The site on this halobacterial ester cyclase posed a problem of charge. Its helices, loops and a short stretch of strand are rich in aspartate and glutamate, with only a few hydrophobic side chains between them. Carboxylates are costly to take out of water, so a binder covering such a surface has to offer them hydrogen bonds or opposite charges while still fitting its shape.

Target sequence: MVTIGDENKELVRRVNDGLNEQSREVFAALHADDVVVHDGSEEIRGIDAALEHESELWTAFPDIHHTLETVLADGDEVAYRFTATGTHEGPFHGVPPTGRAFEITGHGSVRIEDGELAEVWLDYDALGMLRQLGVVDSPSE

Starting nanobody (VHH): QVQLVESGGGLVQAGGSLRLSCAASGSIDGIVAMGWYRQAPGKQRELVAAIRFVGYIRYADSVKGRFTLSRDNAKNTVYLQMNSLKPEDTAVYYCNVALFGSYWGQGTQVTVSS

This is the structural model for those sequences.
Amino acid sequence: MVTIGDENKELVRRVNDGLNEQSREVFAALHADDVVVHDGSEEIRGIDAALEHESELWTAFPDIHHTLETVLADGDEVAYRFTATGTHEGPFHGVPPTGRAFEITGHGSVRIEDGELAEVWLDYDALGMLRQLGVVDSPSE
Amino acid sequence: QVQLVESGGGLVQAGGSLRLSCAASGSIDGIVAMGWYRQAPGKQRELVAAIRFVGYIRYADSVKGRFTLSRDNAKNTVYLQMNSLKPEDTAVYYCNVALFGSYWGQGTQVTVSS
């Protein structure tokens, strides 16, 4: 029999697939209307705001790709480690495209209610990304 | 590998009704949503109505109370009943199937004359 943990891990994998396909429709199907996303210390509330946030990333990094490395489930929560890559081809937070690529790692977790992601926590190597894009100076040679 | 068959568009007077249908076939195991989006000239494609596979339905605010999305019991077919149509509803309506990514129909024109 498939466990609840197995189902919840598969849901996260389906969300990741939808993100890599840049599908608004898969994203909207798999998140609650009132989803809350914690992008580090920033809080994004509601499916429309979450989609706008993702759309900004897809515009800035048209080839963005997330690879799930480790996926663990316990009850209604799933935690995962990922690697993200992309090339800076569009405007990002007021920074014109640099043409530079990034590769970073991060972690996230989600709380699942009624087969949908209700709350998402993301923490990733944002400083490393900005250094690789040339937006901030590297602290060493 | 996913095939979508749309029907039901056309020309109708304001206040009238149309019913759209979309049948999905092919490699469709694992659909997470089906529904309708629309695009008017010069505008972005927008959600009209979508149903999650387990029955939860989302509607755009502009169509709530006038449009009804329903699912055929045989599965993989959705219907959009559009009542009290307004000229603002004029658009190309696209069927969408959300699987691991998005699959789109060819689109059907709905024109509502005043």
């Amino acid at each position: 029999m498939v466990t609840i943990g197995d189902e919840n891990k598969e849901l996260v994998r389906r969300v990741n697939d939808g993100l890599n396909e840049q599908s608004r429709e898969v994203f909207a199907a798999l998140h609650a209307d009132d989803v809350v996303v914690h992008d580090g210390s920033e809080e994004i509330r509601g499916i429309d705001a979450a989609l706008e946030h993702e759309s900004e990333l897809w515009t800035a990094f048209p080839d963005i790709h997330h690879t799930l490395e480790t996926v663990l489930a316990d009850g209604d929560e799933v935690a995962y480690r990922f690697t993200a890559t992309g090339t800076h081809e569009g405007p990002f937070h007021g920074v014109p495209p640099t043409g530079r690529a990034f590769e970073i790692t991060g972690h996230g977790s989600v709380r699942i209610e009624d087969g949908e992601l209700a709350e998402v926590w993301l923490d990733y190597d944002a400083l490393g990304m900005l250094r690789q894009l040339g937006v901030v100076d590297s602290p060493s040679e | 590998q996913v095939q979508l068959v749309e029907s039901g568009g056309g020309l109708v007077q304001a206040g009238g009704s149309l019913r759209l249908s979309c049948a999905a076939s092919g490699s469709i195991d694992g659909i997470v949503a089906m529904g309708w989006y629309r695009q008017a000239p010069g505008k972005q494609r927008e959600l009209v109505a979508a149903i999650r596979f387990v029955g939860y339905i989302r509607y755009a605010d502009s169509v709530k109370g006038r449009f009804t999305l329903s699912r055929d019991n045989a599965k993989n077919t959705v219907y959009l009943q559009m009542n009290s149509l307004k000229p603002e509803d004029t658009a190309v309506y696209y069927c969408n199937v959300a699987l691991f990514g998005s699959y789109w129909g060819q689109g059907t024109q709905v024109t509502v004359s005043s």

Everything said here about binding, structures and outcomes alike, came from computational prediction rather than measurement. Residues are numbered sequentially along each chain, not by an antibody scheme. Each design carried one mutation in the nanobody and was compared with the parent sequence, meaning the best sequence up to that point. The parent changed only where stated.

## Design 1: R58K

R58, in CDR2, formed a salt bridge with the target's D33, packed against D33 and A28, and hydrogen-bonded to the backbone of A28 and H31. With lysine there, the modelled interface deteriorated sharply. No reliable binding pose emerged. Lysine kept the charge, but probably could not reach as many partners at once as arginine's broad guanidinium group.

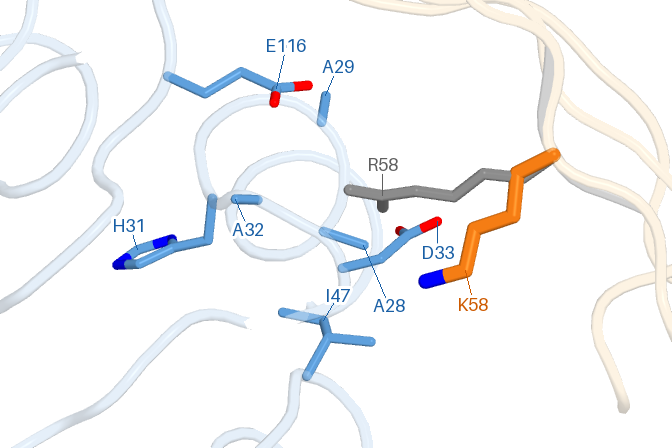
R58K overlaid on the parent's pose near target A28, H31 and D33, with the old side chain gray, the new one orange and target residues blue. In every panel, a dashed line is a polar contact in that particular model; the text goes by what most predictions agree on, which may be fewer bonds.

## Design 2: G30Q

G30, in CDR1, hydrogen-bonded through its backbone to the target's R14. The glutamine variant was far inferior by the score. It could not be placed on the target with confidence, perhaps because the loop relied on backbone angles that glycine adopts most easily.

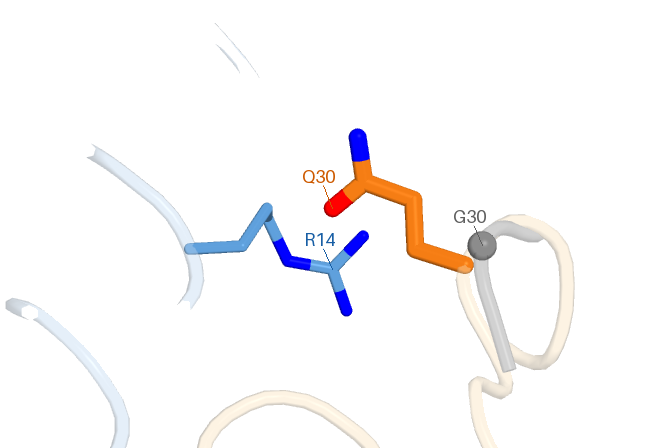
G30Q beside the target's R14.

## Design 3: F100L

F100, in CDR3, only grazed the target's R14, D17, G18, E21 and V26. Leucine was predicted to destabilize the complex greatly. The pose became uncertain, which such light contacts hardly explain; a flat ring may have helped shape the loop.

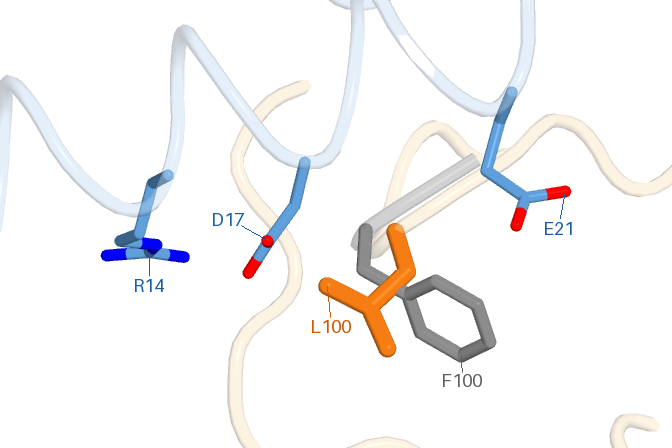
F100L with target residues R14, D17 and E21.

## Design 4: G101E

The next CDR3 residue, G101, lay in faint contact with the target's E21, S23 and V26. This design underperformed in silico. It gave no trustworthy pose, plausibly because it put a carboxylate near the target's E21 and removed a flexible glycine.

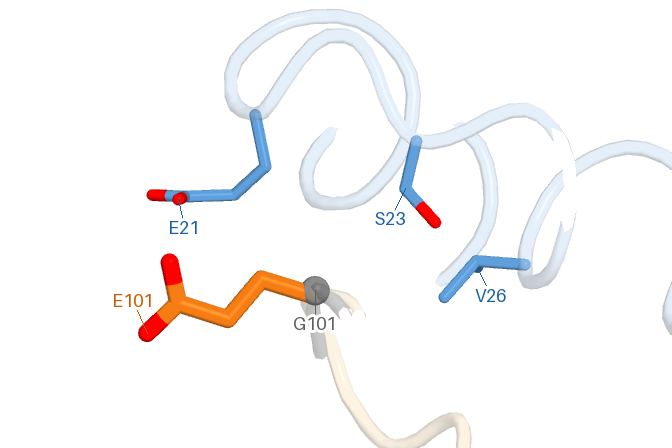
G101E overlaid on the parent's pose, near target E21, S23 and V26.

## Design 5: R58V

This mutation put a short, branched hydrocarbon in place of the arginine that engaged the target's A28, H31 and D33. The result was much inferior by the score. The prediction settled on no clear pose. Valine offers neither charge nor side-chain hydrogen bonds, and taken with R58K this suggested that the parent needed arginine's particular geometry.

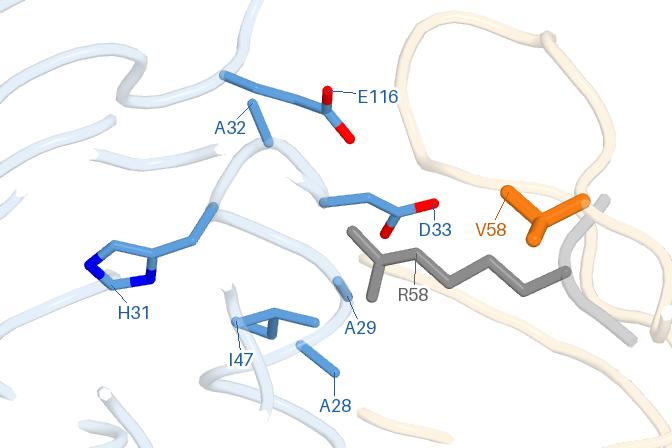
R58V with target residues A28, H31 and D33.

## Design 6: A98Y

A98, in CDR3, rested against the target's E25 and V26. Tyrosine underperformed by a wide margin in silico. No dependable complex was modelled, most likely because the ring could not fit a space suited to a methyl group.

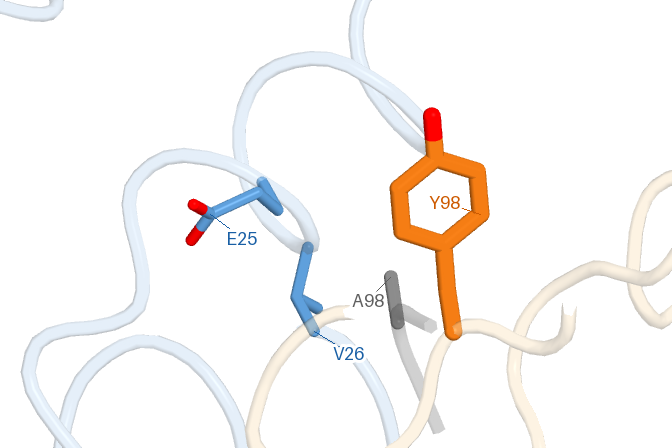
A98Y facing the target's E25 and V26.

## Design 7: R52Y

R52, in CDR2, lay against the target's A29 and made a salt bridge with E116. The modelled interface deteriorated with tyrosine. The binding mode was left unresolved, and the loss of a positive charge beside an acidic patch was a likely cause.

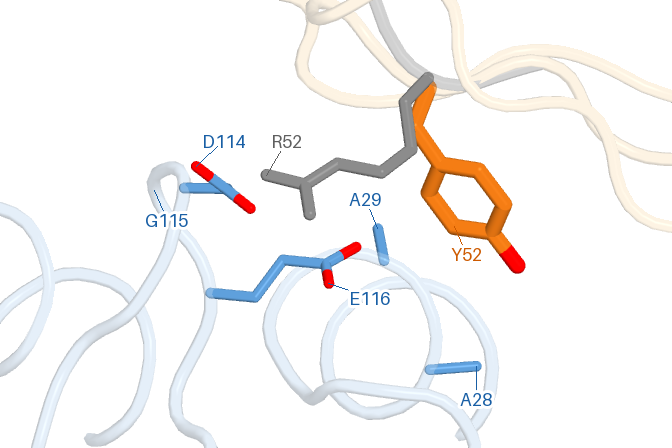
R52Y overlaid on the parent's pose, near target A29, D114 and E116.

## Design 8: F100H

Histidine replaced the phenylalanine that brushed the target's R14, D17, G18, E21 and V26. The design was superior by the score and became the parent sequence. H100 touched the same residues lightly, apart from R14, and formed no new bond, so the contacts did not explain the gain. Histidine may have kept the flat ring that leucine lacked while better suiting the polar surroundings.

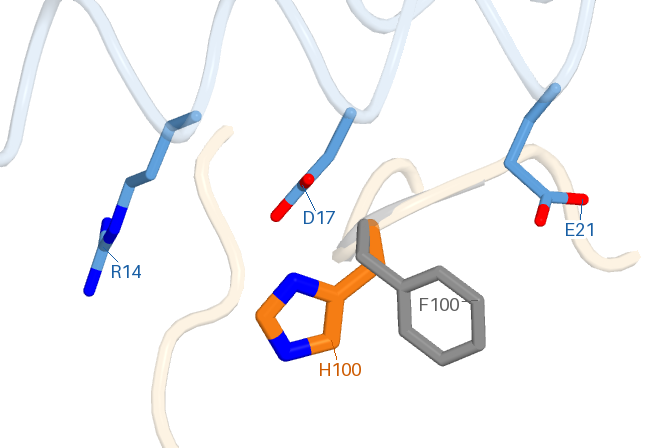
F100H with target residues R14, D17 and E21.

## Design 9: G30Q

In the parent carrying H100, G30 made only marginal contact with the target's R14. Glutamine was predicted to destabilize this complex. Q30 did make a backbone hydrogen bond to R14, so the contacts gave no reason for the loss. A preference for glycine within the loop remained plausible.

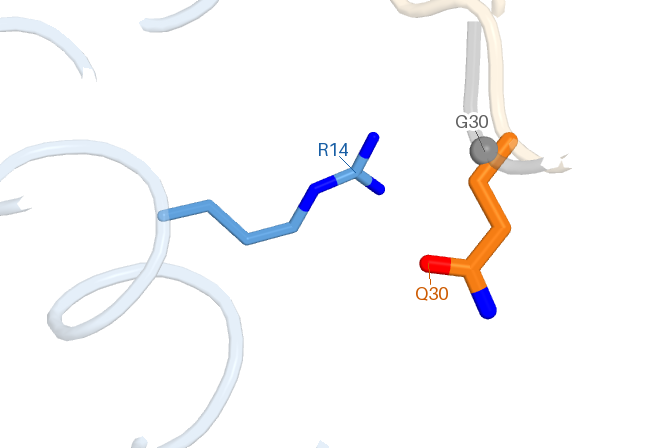
G30Q near the target's R14.

## Design 10: Y56H

Y56, in CDR2, packed against the target's D33 and hydrogen-bonded to it. Histidine outperformed tyrosine in silico, and the mutation was carried forward. H56 lost both interactions and merely skimmed the target's E116, leaving the improvement unexplained by its contacts. A smaller ring might have left neighboring side chains more room.

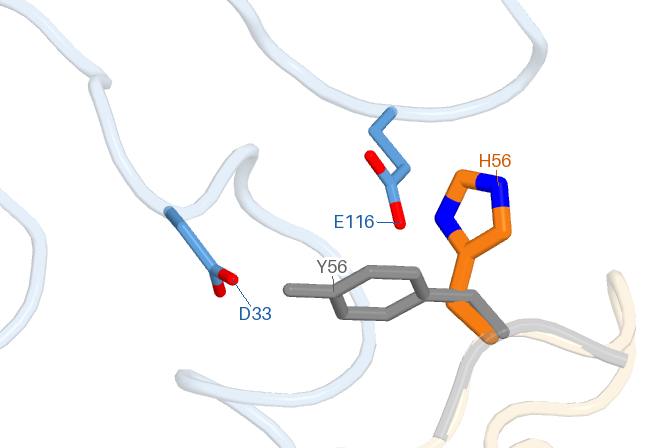
Y56H with the target's D33 and E116.

## Design 11: V54L

V54, in CDR2, sat at the fringe of the target's D114 and E116. Lengthening it to leucine made the modelled interface deteriorate markedly. L54 kept only a glancing contact with D114. So small a change in contacts did not account for the effect, though valine's compact, β-branched shape may have suited the loop.

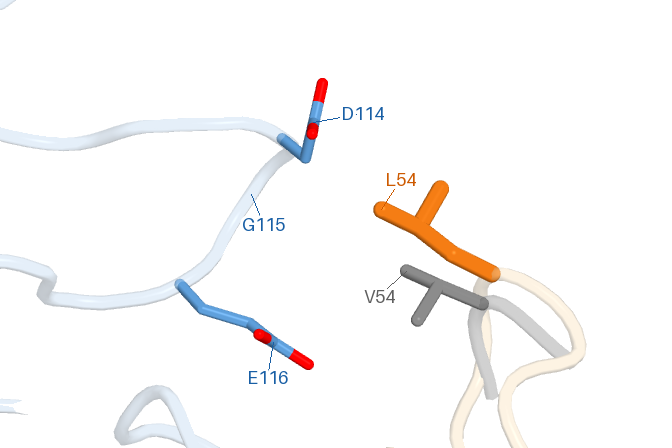
V54L near target D114, G115 and E116.

## Design 12: A98L

Leucine took the place of the alanine nestled against the target's E25 and V26. By the score, it was inferior. L98 still packed on both residues, but the nanobody shifted. Its R52 gained a hydrogen bond to the backbone of target A29, and its F53 met target L11 and R14. Meanwhile, binder G30 lost its bond to R14, binder V32 left A29, and binder Y37 left E25. As with tyrosine, excess bulk was the probable cause.

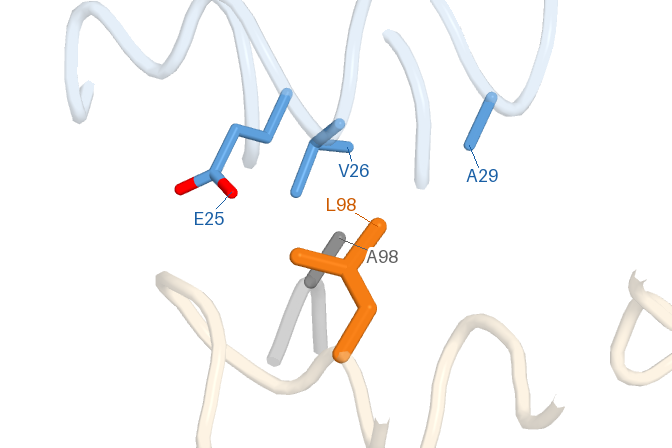
A98L with target residues E25, V26 and A29.

## Design 13: G30E

In the current parent, the backbone of G30 was hydrogen-bonded to the target's R14. The glutamate variant underperformed in silico. E30 kept that bond and added a salt bridge with R14, but also came close to the target's E10. Repulsion may have offset the new pairing, although neutral glutamine had also lost ground, pointing to the removal of glycine as the shared cost.

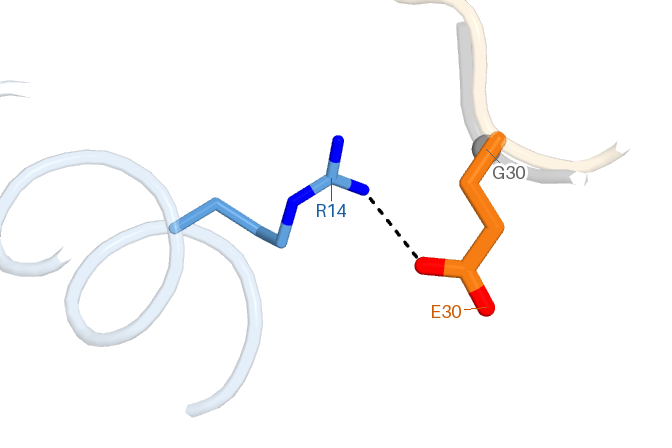
G30E beside the target's R14.

## Design 14: R52K

By now R52 packed on the target's A29, hydrogen-bonded to the backbone of H31, and formed salt bridges with D33 and E116. Lysine was predicted to stabilize the complex, and this design became the parent sequence. K52 retained all these interactions and added a hydrogen bond to the backbone of target A28, while binder H56 gained one to D33. The compact ammonium group probably fitted this cluster of oxygens better, while preserving the charge that tyrosine had removed.

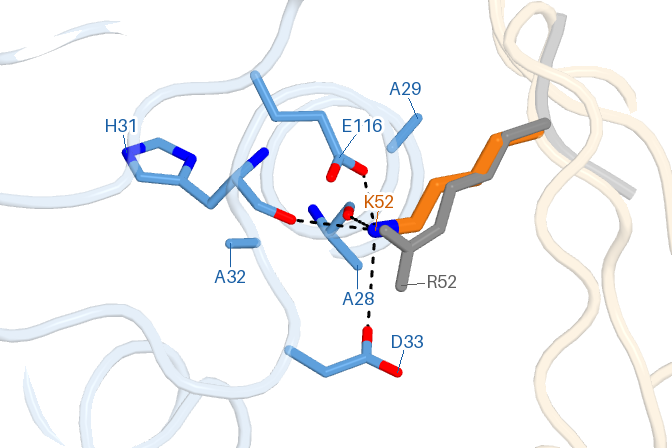
R52K among target residues A28, A29, H31, D33 and E116.

## Design 15: V54L

With K52 in place, V54 packed against the target's E116. The leucine design proved far inferior by the score. L54 gave up that packing and only brushed the target's D114. Two losses in different parents suggested that valine's shape mattered more than extra hydrophobic surface.

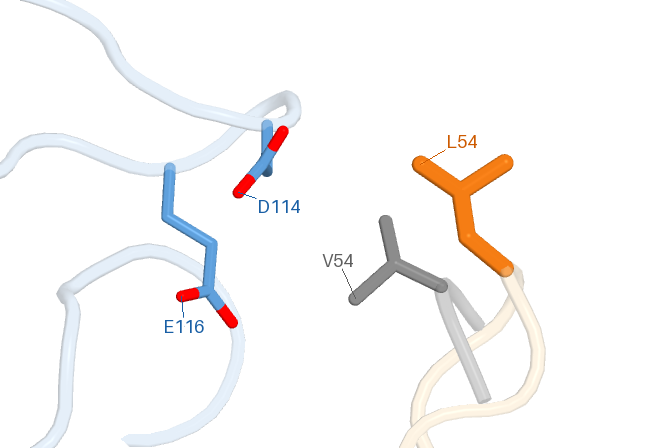
V54L with the target's D114 and E116.

## Design 16: L99Q

L99, in CDR3, used its backbone to hydrogen-bond to the target's R14. Glutamine left the modelled interface about as good as before, and leucine was retained. Q99 made the same bond, which likely explained the tolerance, since that bond needed no particular side chain. Elsewhere, binder V54 gained packing on target G115, and binder H56 moved its hydrogen bond from D33 to E116.

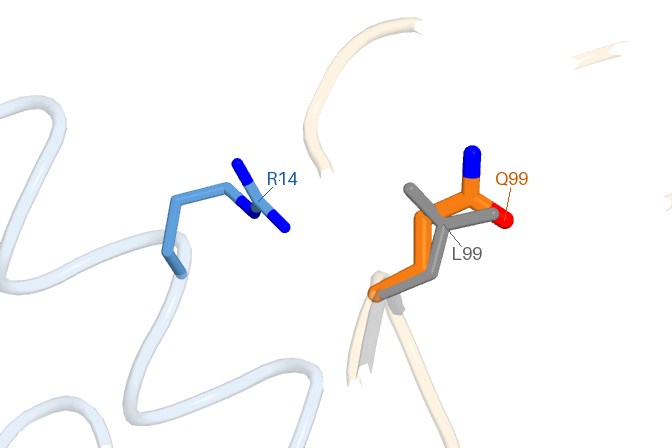
L99Q near the target's R14.

## Design 17: A33V

The nanobody's A33, in CDR1, was just within reach of the target's A29. Valine was predicted to destabilize the complex severely. V33 packed on target E25 and A29, but binder A98 lost its packing on E25 and V26, and H56 again switched from D33 to E116. The added methyl groups seem to have wedged CDR3 away from the target.

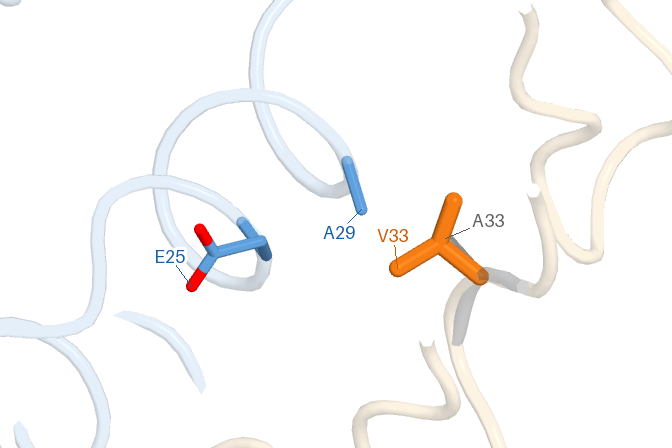
The nanobody's A33V facing target E25 and A29.

## Design 18: S102N

S102, in CDR3, hydrogen-bonded to the target's S23 and E25. Asparagine underperformed serine in silico. N102 kept both bonds and added packing on E25, while V54 and H56 rearranged as they had with L99Q. That rearrangement had made little difference before, so the contacts offered no clear cause; the larger amide may simply have fitted less comfortably.

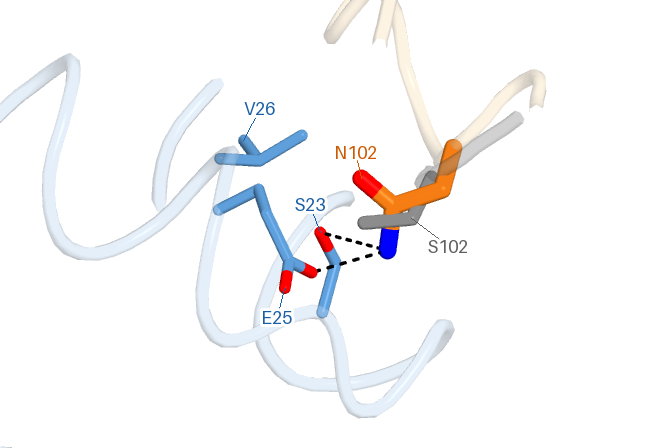
S102N with target residues S23, E25 and V26.

## The resulting nanobody

The best design combined F100H, Y56H and R52K. It was far superior to the starting nanobody by the score, and its interface was predicted with confidence.

Final sequence: QVQLVESGGGLVQAGGSLRLSCAASGSIDGIVAMGWYRQAPGKQRELVAAIKFVGHIRYADSVKGRFTLSRDNAKNTVYLQMNSLKPEDTAVYYCNVALHGSYWGQGTQVTVSS

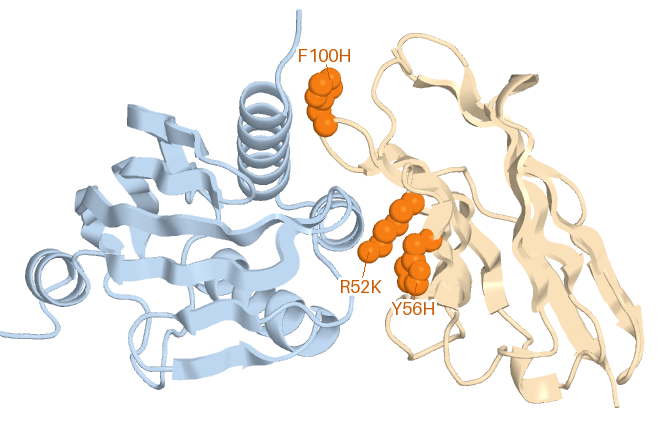
The final complex, with the target pale blue, the nanobody pale orange and the side chains that differ from the start as orange spheres.

## What this target wants from a binder

The predictions favored positive and polar side chains in CDR2. Lysine at 52 bridged the target's D33 and E116 and reached the backbone of A28 and H31, with H56 also bonding to D33 and V54 packing on E116. Arginine was preferred at 58, though its replacements were tested only in the starting sequence, and in the final model it paired with the target's D48 instead of D33.

Around the target's E25, V26 and A29, the models favored small residues: alanine at binder positions 33 and 98, and serine at 102. The nanobody's Y37, N96 and W104 also packed on E25, and its V32 on A29 and L30, but none of these was varied. The target's R14 was held by the backbone at binder positions 30 and 99, with glycine preferred at 30 and either leucine or glutamine accepted at 99. Histidine was the best residue tried at 100.

The predictions argued against enlarging positions 33, 54, 98 or 102, removing the positive charge at 52 or 58, and replacing G30 or G101 with glutamate. Extra contacts were a poor guide by themselves, since several mutations added one and still weakened the predicted complex.